# A helical minibinder against a Paenibacillus sigma factor

A phenylalanine marks this site on a sigma factor from an unclassified Paenibacillus, lying among tyrosines and isoleucines in a helical patch edged with charges. All structures and binding effects described here are computed, not measured in a laboratory.

Target: MNEMDIKPWLIRMSQGDEEAFRAVYDLTRDQAYGLIYYLAPNKQEVPDIMSEVYIELIKSLDNYEQGQKFSSWFNGLIIRQVRNWKRKSWLAKESYAGKGEGSIFRTASFGVGRSSIPPE

Starting binder: EELERFRKEARKFVREVQENKNPTEETAEEALKAYLQMFFFYDRLEPNGPDPDEGVRKEIRNSIKGFFKLIRKLIRALKRRKKQ

Here is the predicted structure of the unmutated complex.
Amino acid sequence: MNEMDIKPWLIRMSQGDEEAFRAVYDLTRDQAYGLIYYLAPNKQEVPDIMSEVYIELIKSLDNYEQGQKFSSWFNGLIIRQVRNWKRKSWLAKESYAGKGEGSIFRTASFGVGRSSIPPE
Amino acid sequence: EELERFRKEARKFVREVQENKNPTEETAEEALKAYLQMFFFYDRLEPNGPDPDEGVRKEIRNSIKGFFKLIRKLIRALKRRKKQ
């Protein structure tokens, strides 16, 4: 990703601008997907981990220092979320509860243009 | 039917977050997960996939309008309370 392209969006995103978040997502989703796909033990887990990455991005954006390369900071965040995901999956298996581990990302994939929605 | 259920849940969840009297870090995380679920449903469509109904897209966008800003405000407020 281009550091000059994303930094203005990051500033606006930190201020609560939803259009800025959409722009950041568009600029980062391929990087995030590729790295998660490489690191994840299972391809089916990639959508869940994508969600966790963006959850943490939105929660911790105030911790990002503008003098740092965003791509490096974001890669570190991704690696941490993959590690956290592996730990959570292990704990959920131990509790027998596995409930609520369904991916909202994966659920949305099931809905991709396959259904005919009546006109309004 | 899946899209209609999603829209109803999104509207209900936005209202519940706005009406929360004692938000916690768990409240903020739940709100963020719900926002991203709605966001990814709207924007995660494959670039070359079939286009969904424009009315559905508009409905989802309207259901989450302003929610990101609310979540960011909540996150910042919770961080301030922890410092006190």
């Amino acid at each position: 990703m281009n550091e000059m392209d994303i930094k203005p969006w990051l500033i606006r995103m930190s201020q609560g601008d939803e259009e800025a978040f959409r722009a950041v997502y568009d600029l980062t989703r391929d990087q995030a997907y590729g790295l998660i796909y490489y690191l994840a033990p299972n391809k089916q887990e990639v959508p869940d981990i994508m969600s966790e990455v963006y959850i943490e991005l939105i929660k911790s954006l105030d911790n990002y220092e503008q003098g740092q390369k965003f791509s490096s900071w974001f890669n570190g965040l991704i690696i941490r979320q993959v590690r956290n995901w592996k730990r959570k999956s292990w704990l959920a298996k131990e509790s027998y509860a596995g409930k609520g581990e369904g991916s909202i990302f994966r659920t949305a994939s099931f809905g991709v243009g396959r259904s005919s929605i009546p006109p309004e | 039917e899946e899209l209609e259920r999603f829209r109803k849940e999104a509207r209900k969840f936005v209202r519940e977050v706005q009406e929360n009297k004692n938000p916690t870090e768990e409240t903020a995380e739940e709100a963020l997960k719900a926002y991203l679920q709605m966001f990814f449903f709207y924007d995660r469509l494959e670039p070359n996939g079939p286009d969904p109904d424009e009315g559905v897209r508009k409905e989802i966008r309207n259901s989450i309008k302003g929610f990101f800003k609310l979540i960011r405000k909540l996150i910042r407020a919770l961080k301030r309370r922890k410092k006190q």

The 84-residue binder lays Leu32, Tyr35, Leu36, Phe39 and Phe40 of helix 2 across the target's Phe21, Tyr25, Tyr54, Ile55 and Ile58. From helix 3, Phe68 joins this patch, while Arg72, Arg76 and Lys79 pair with target Asp62. This design is our first lead, and every mutation is in the binder.

## 1. Asp43Glu, Arg72Gln and Ile75Lys

Should the binder carry Asp43Glu, Arg72Gln and Ile75Lys, its predicted affinity falls. Asp43 only grazes target Arg29, but Arg72 hydrogen-bonds to the target backbone at Ser14 and Ile58, and Ile75 rests against target Lys59. The mutant cannot be placed reliably. Losing the Arg72 salt bridge and setting lysine beside lysine are both plausible costs.

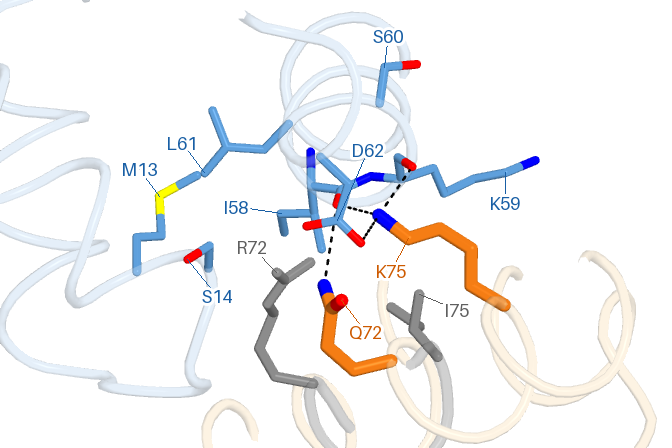
Arg72Gln and Ile75Lys, with old side chains gray, new ones orange, and target residues including Ser14, Lys59 and Asp62 blue. The close-ups each come from a single predicted structure, whose polar contacts are dashed; the text counts only contacts that most of the models share.

## 2. Leu32Phe, Gln37Tyr and Arg44Leu

With Leu32Phe, Gln37Tyr and Arg44Leu, modelled binding comes out far weaker than for the current lead, with no dependable pose. Of the three original residues, only Leu32 steadily touches the target, at Ile55, Ile58 and Lys59. A ring may crowd that spot, though its effect is not isolated.

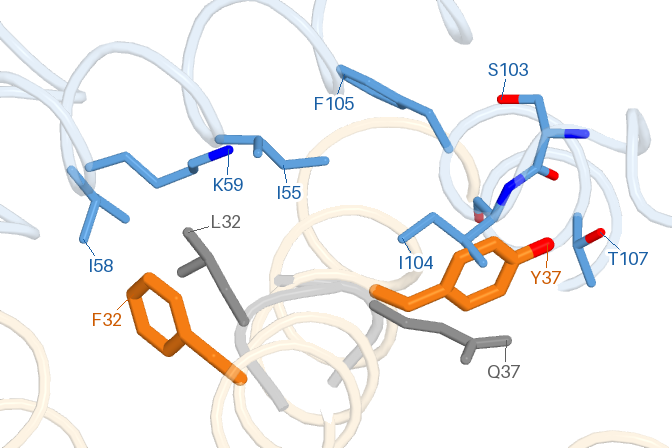
Leu32Phe and Gln37Tyr laid onto the earlier pose, near target Ile55, Ile58, Lys59 and Phe105.

## 3. Leu3Met

For Leu3Met, the computed verdict is neutral. Neither side chain at this helix 1 position engages the target. The pose shifts and binder Tyr42 leaves target Arg22, at little apparent cost. The starting design remains the lead.

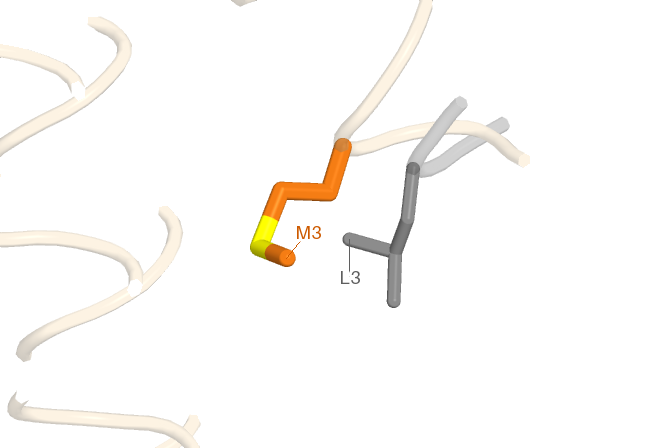
Leu3Met, with the old binder laid onto the new pose and no target residue nearby.

## 4. Leu36Ala

The Leu36Ala mutant's predicted affinity decreases. Leu36 nestles among target Phe21, Tyr54, Ile55 and Ile58, whereas the mutant finds no convincing placement. Alanine's lone methyl group probably leaves this hydrophobic hollow underfilled.

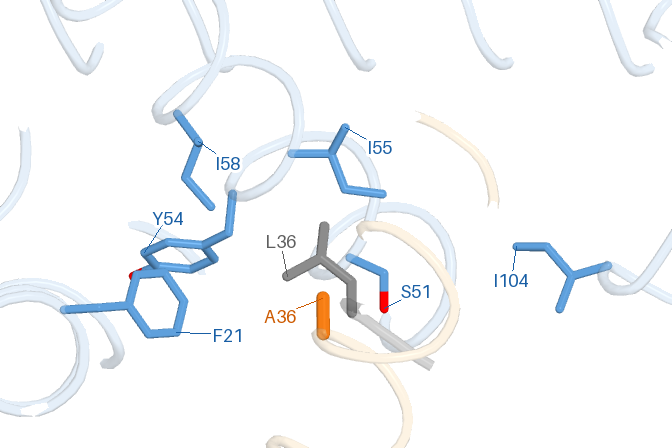
Leu36Ala among target Phe21, Tyr54, Ile55 and Ile58.

## 5. Glu2Ile, Gln37Asp and Glu46Arg

For modelled binding, Glu2Ile, Gln37Asp and Glu46Arg together are beneficial. They sit in helix 1, helix 2 and a loop, respectively, and none holds a lasting target contact before or after. The pose shifts, but the contacts do not explain the gain. All three carry forward.

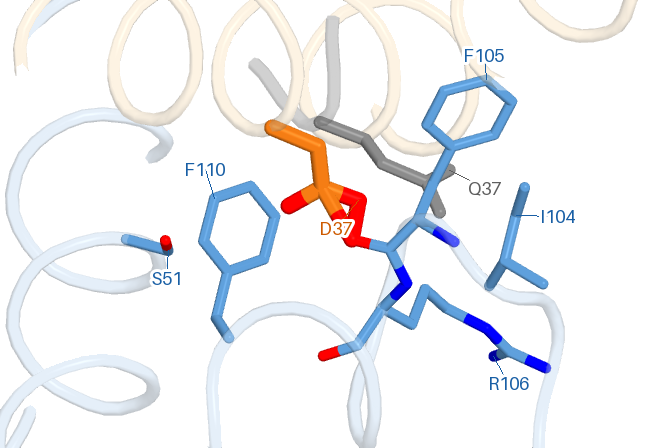
Gln37Asp with target Ser51, Ile104, Phe105 and Arg106.

## 6. Asp43His

The Asp43His mutant shows better predicted binding. In the current lead, Asp43 of helix 2 forms a salt bridge with target Arg29; histidine instead brushes target Arg22. Binder Lys79 also trades a hydrogen bond to the target's Lys59 backbone for packing against Asp62. Why these exchanges help is unclear, but His43 is kept.

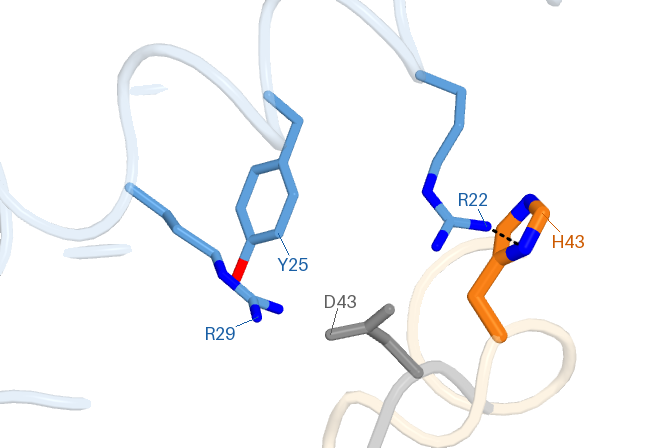
Asp43His beside target Arg22, Tyr25 and Arg29.

## 7. Glu29Asn and Lys65Glu

Should the binder carry Glu29Asn and Lys65Glu, its affinity is expected to rise. Glu29 pairs with target Lys59 but lies close to target Glu52. Neutral Asn29 hydrogen-bonds to that lysine, presumably without the repulsion, and binder Glu25 takes over the salt bridge. Lys65 skims target Glu18, while Glu65 has no regular partner. Both mutations are kept, their contributions unresolved.

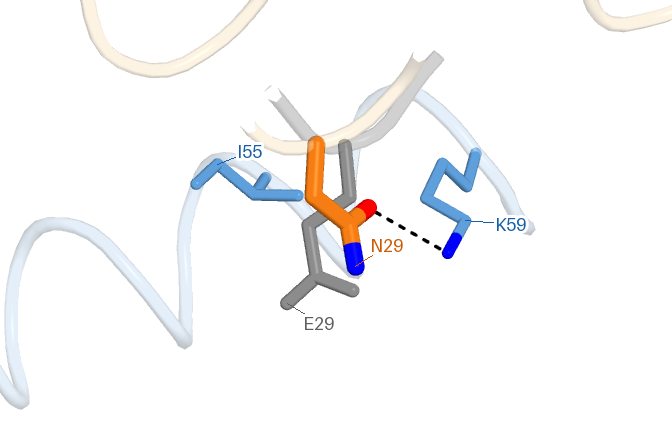
Glu29Asn near target Ile55 and Lys59, with the old binder laid onto the new pose.

## 8. Arg72Phe

With Arg72Phe, computed binding comes out weaker than for the current lead. The ring lies against target Ser14, Gln15 and Gly16, but cannot reproduce arginine's backbone hydrogen bonds or its salt bridge with target Asp62. Packing alone seems a poor substitute at this polar edge, and Arg72 stays.

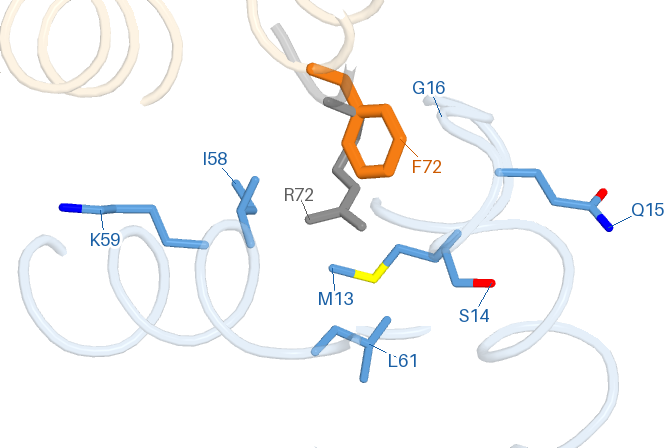
Arg72Phe beside target Ser14, Gln15, Gly16 and Ile58.

## 9. Glu25Ile and Arg61His

For Glu25Ile with Arg61His, the predicted verdict is strongly unfavorable. In the current lead, Glu25 forms a salt bridge with target Lys59, and Arg61 with target Glu18. Isoleucine is uncharged and histidine mostly so, which probably breaks both pairs. The mutant has no trustworthy pose, and neither mutation can be singled out.

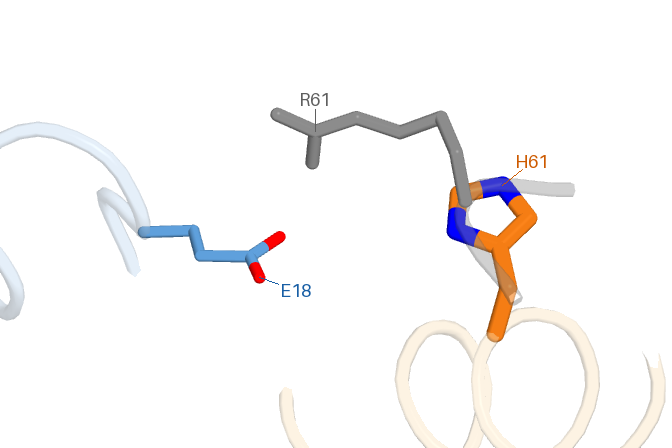
Arg61His beside target Glu18.

## 10. Asn29Lys and Leu36Ile

The modelled affinity of the Asn29Lys and Leu36Ile mutant decreases sharply, and its placement is uncertain. Lysine would bring a positive charge to where Asn29 hydrogen-bonds with target Lys59. Isoleucine branches nearer the backbone than leucine and may fit target Phe21, Tyr54 and Ile55 less well. Either could be responsible.

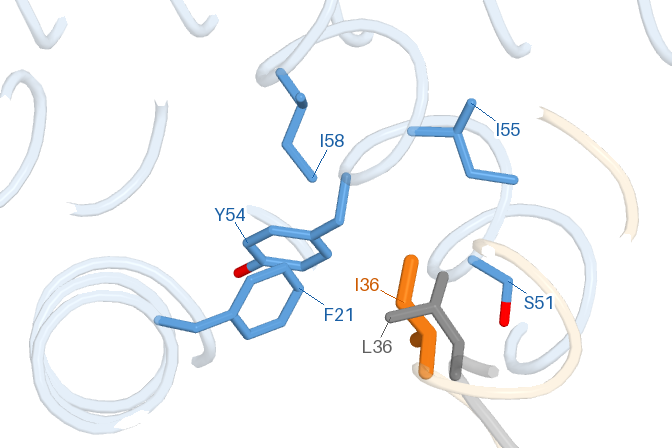
Leu36Ile among target Phe21, Tyr54, Ile55 and Ile58.

## 11. Asn29Glu, Leu36Phe and His43Asp

For predicted binding, Asn29Glu, Leu36Phe and His43Asp together are very harmful, leaving no settled pose. Two restore earlier acids, displacing Asn29 from target Lys59 and His43 from target Arg22, to which it now hydrogen-bonds. Phenylalanine may also be too bulky for leucine's hollow, but the three effects cannot be separated.

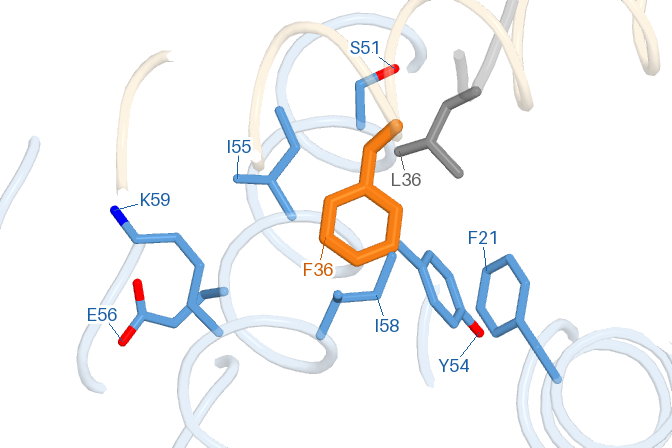
Leu36Phe laid onto the earlier pose, among target Phe21, Tyr54 and Ile55.

## 12. Ile64Tyr and Phe68Leu

The Ile64Tyr and Phe68Leu mutant shows far poorer computed binding and cannot be positioned with confidence. Ile64 hardly reaches target Glu18, whereas Phe68 covers target Met13, Gly16, Asp17, Glu18, Phe21 and Ile58. Leucine probably cannot span that surface, although the larger tyrosine could also interfere.

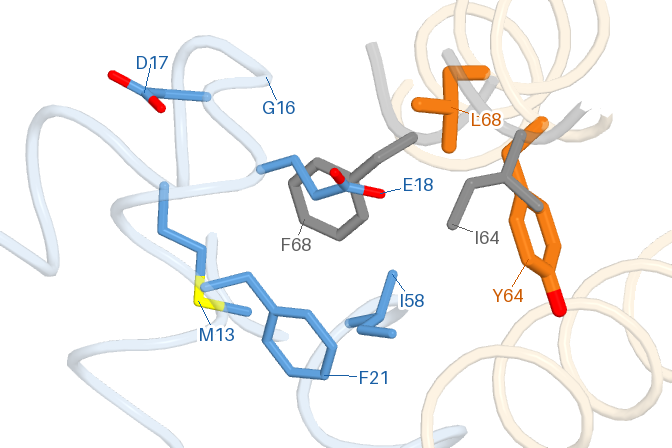
Phe68Leu and Ile64Tyr laid onto the earlier pose, near target Met13, Glu18 and Phe21.

## 13. Leu36Met

Should the binder carry Leu36Met, its predicted affinity rises. Methionine keeps leucine's contacts with target Phe21, Tyr54 and Ile55, while binder Phe39 gains packing against target Tyr25, and binder Phe40 against target Ser51. A flexible, unbranched chain may fill the hollow while letting its neighbours settle. This becomes the current lead.

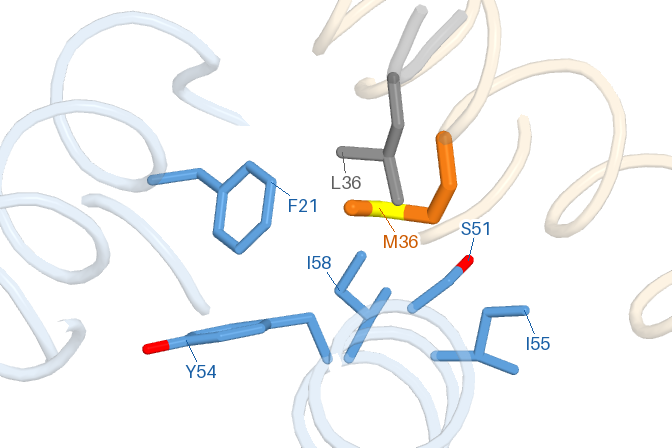
Leu36Met among target Phe21, Ser51, Tyr54 and Ile55.

## 14. Arg44Tyr

With Arg44Tyr, modelled binding comes out weaker. Arg44, in a loop, has no stable target partner, while tyrosine reaches target Tyr25. However, the pose shifts: binder His43 loses its hydrogen bond to target Arg22, and binder Leu45 and Lys69 leave target Tyr25 and Gly16, respectively. These losses seem to outweigh the new packing, and Arg44 stays.

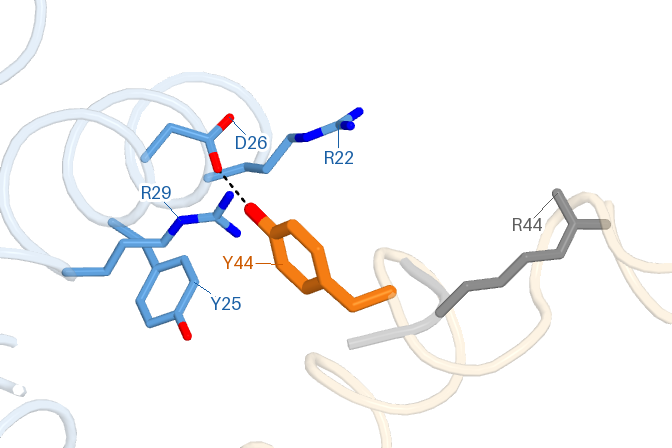
Arg44Tyr near target Arg22, Tyr25, Asp26 and Arg29.

## 15. Phe68Asn and Arg76Ile

For Phe68Asn with Arg76Ile, the computed verdict is strongly unfavorable, and no reliable pose emerges. By now Arg76 only skirts target Ser14, Gln15 and Asp62. The likelier cause, though not isolated, is replacing the broad Phe68 ring with a small polar amide beside target Met13, Phe21 and Ile58.

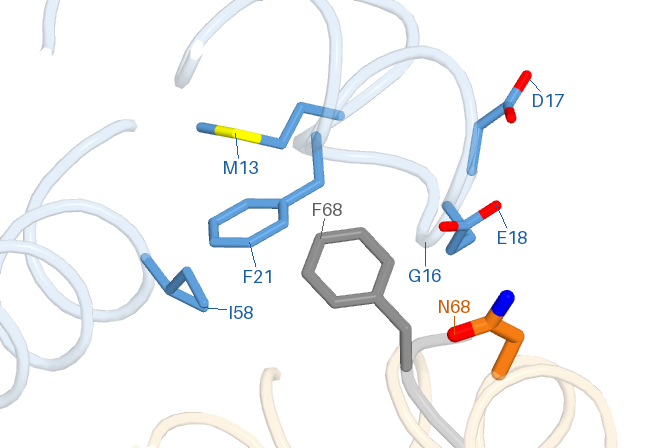
Phe68Asn near target Met13, Gly16, Phe21 and Ile58.

## 16. Asn22Glu and Phe41Tyr

The predicted affinity of the Asn22Glu and Phe41Tyr mutant increases. Neither position, one in a loop and one in helix 2, keeps contact with the target before or after. Elsewhere, binder Leu45 meets target Arg22 and binder Ile64 meets target Glu18, but binder Phe40 leaves target Ser51 and binder Glu65 nears the like-charged target Glu19. These mixed changes offer no clear explanation. Both mutations are kept.

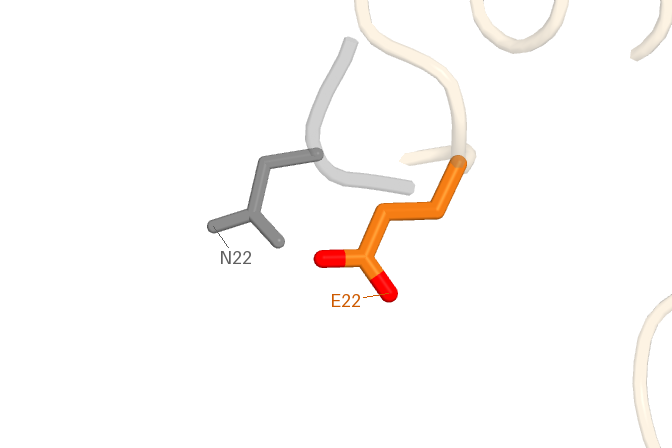
Asn22Glu, with the old binder laid onto the new pose and no target residue nearby.

## The resulting design

Mutant 16 is the best overall, with far better predicted binding than the start and a confidently modelled interface. It carries Glu2Ile, Asn22Glu, Glu29Asn, Leu36Met, Gln37Asp, Phe41Tyr, Asp43His, Glu46Arg and Lys65Glu.

Final binder: EILERFRKEARKFVREVQENKEPTEETANEALKAYMDMFFYYHRLRPNGPDPDEGVRKEIRNSIEGFFKLIRKLIRALKRRKKQ

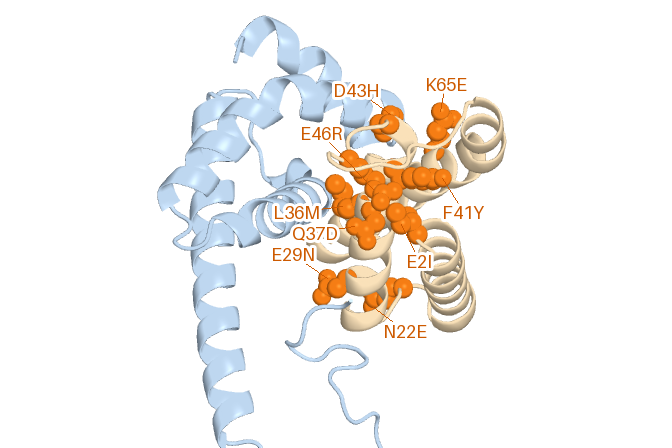
The final complex, with the target pale blue, the binder pale orange and side chains that differ from the start as orange spheres.

## What this target wants

The predictions favor a hydrophobic centre, built from binder Leu32, Tyr35, Met36, Phe39 and Phe68, over target Phe21 and its neighbours. Position 36 prefers methionine to leucine, and leucine to alanine. Mutants with isoleucine or phenylalanine there, phenylalanine at 32, or no ring at 68 fare much worse, though each carries other mutations too.

Around the edge, they favor matched polar partners: binder Arg72 for the target's backbone and Asp62, His43 beside target Arg22, and probably a neutral hydrogen-bonding residue at 29 for target Lys59. They argue against stripping out the peripheral salt bridges together, and against adding aromatic packing at the expense of established hydrogen bonds.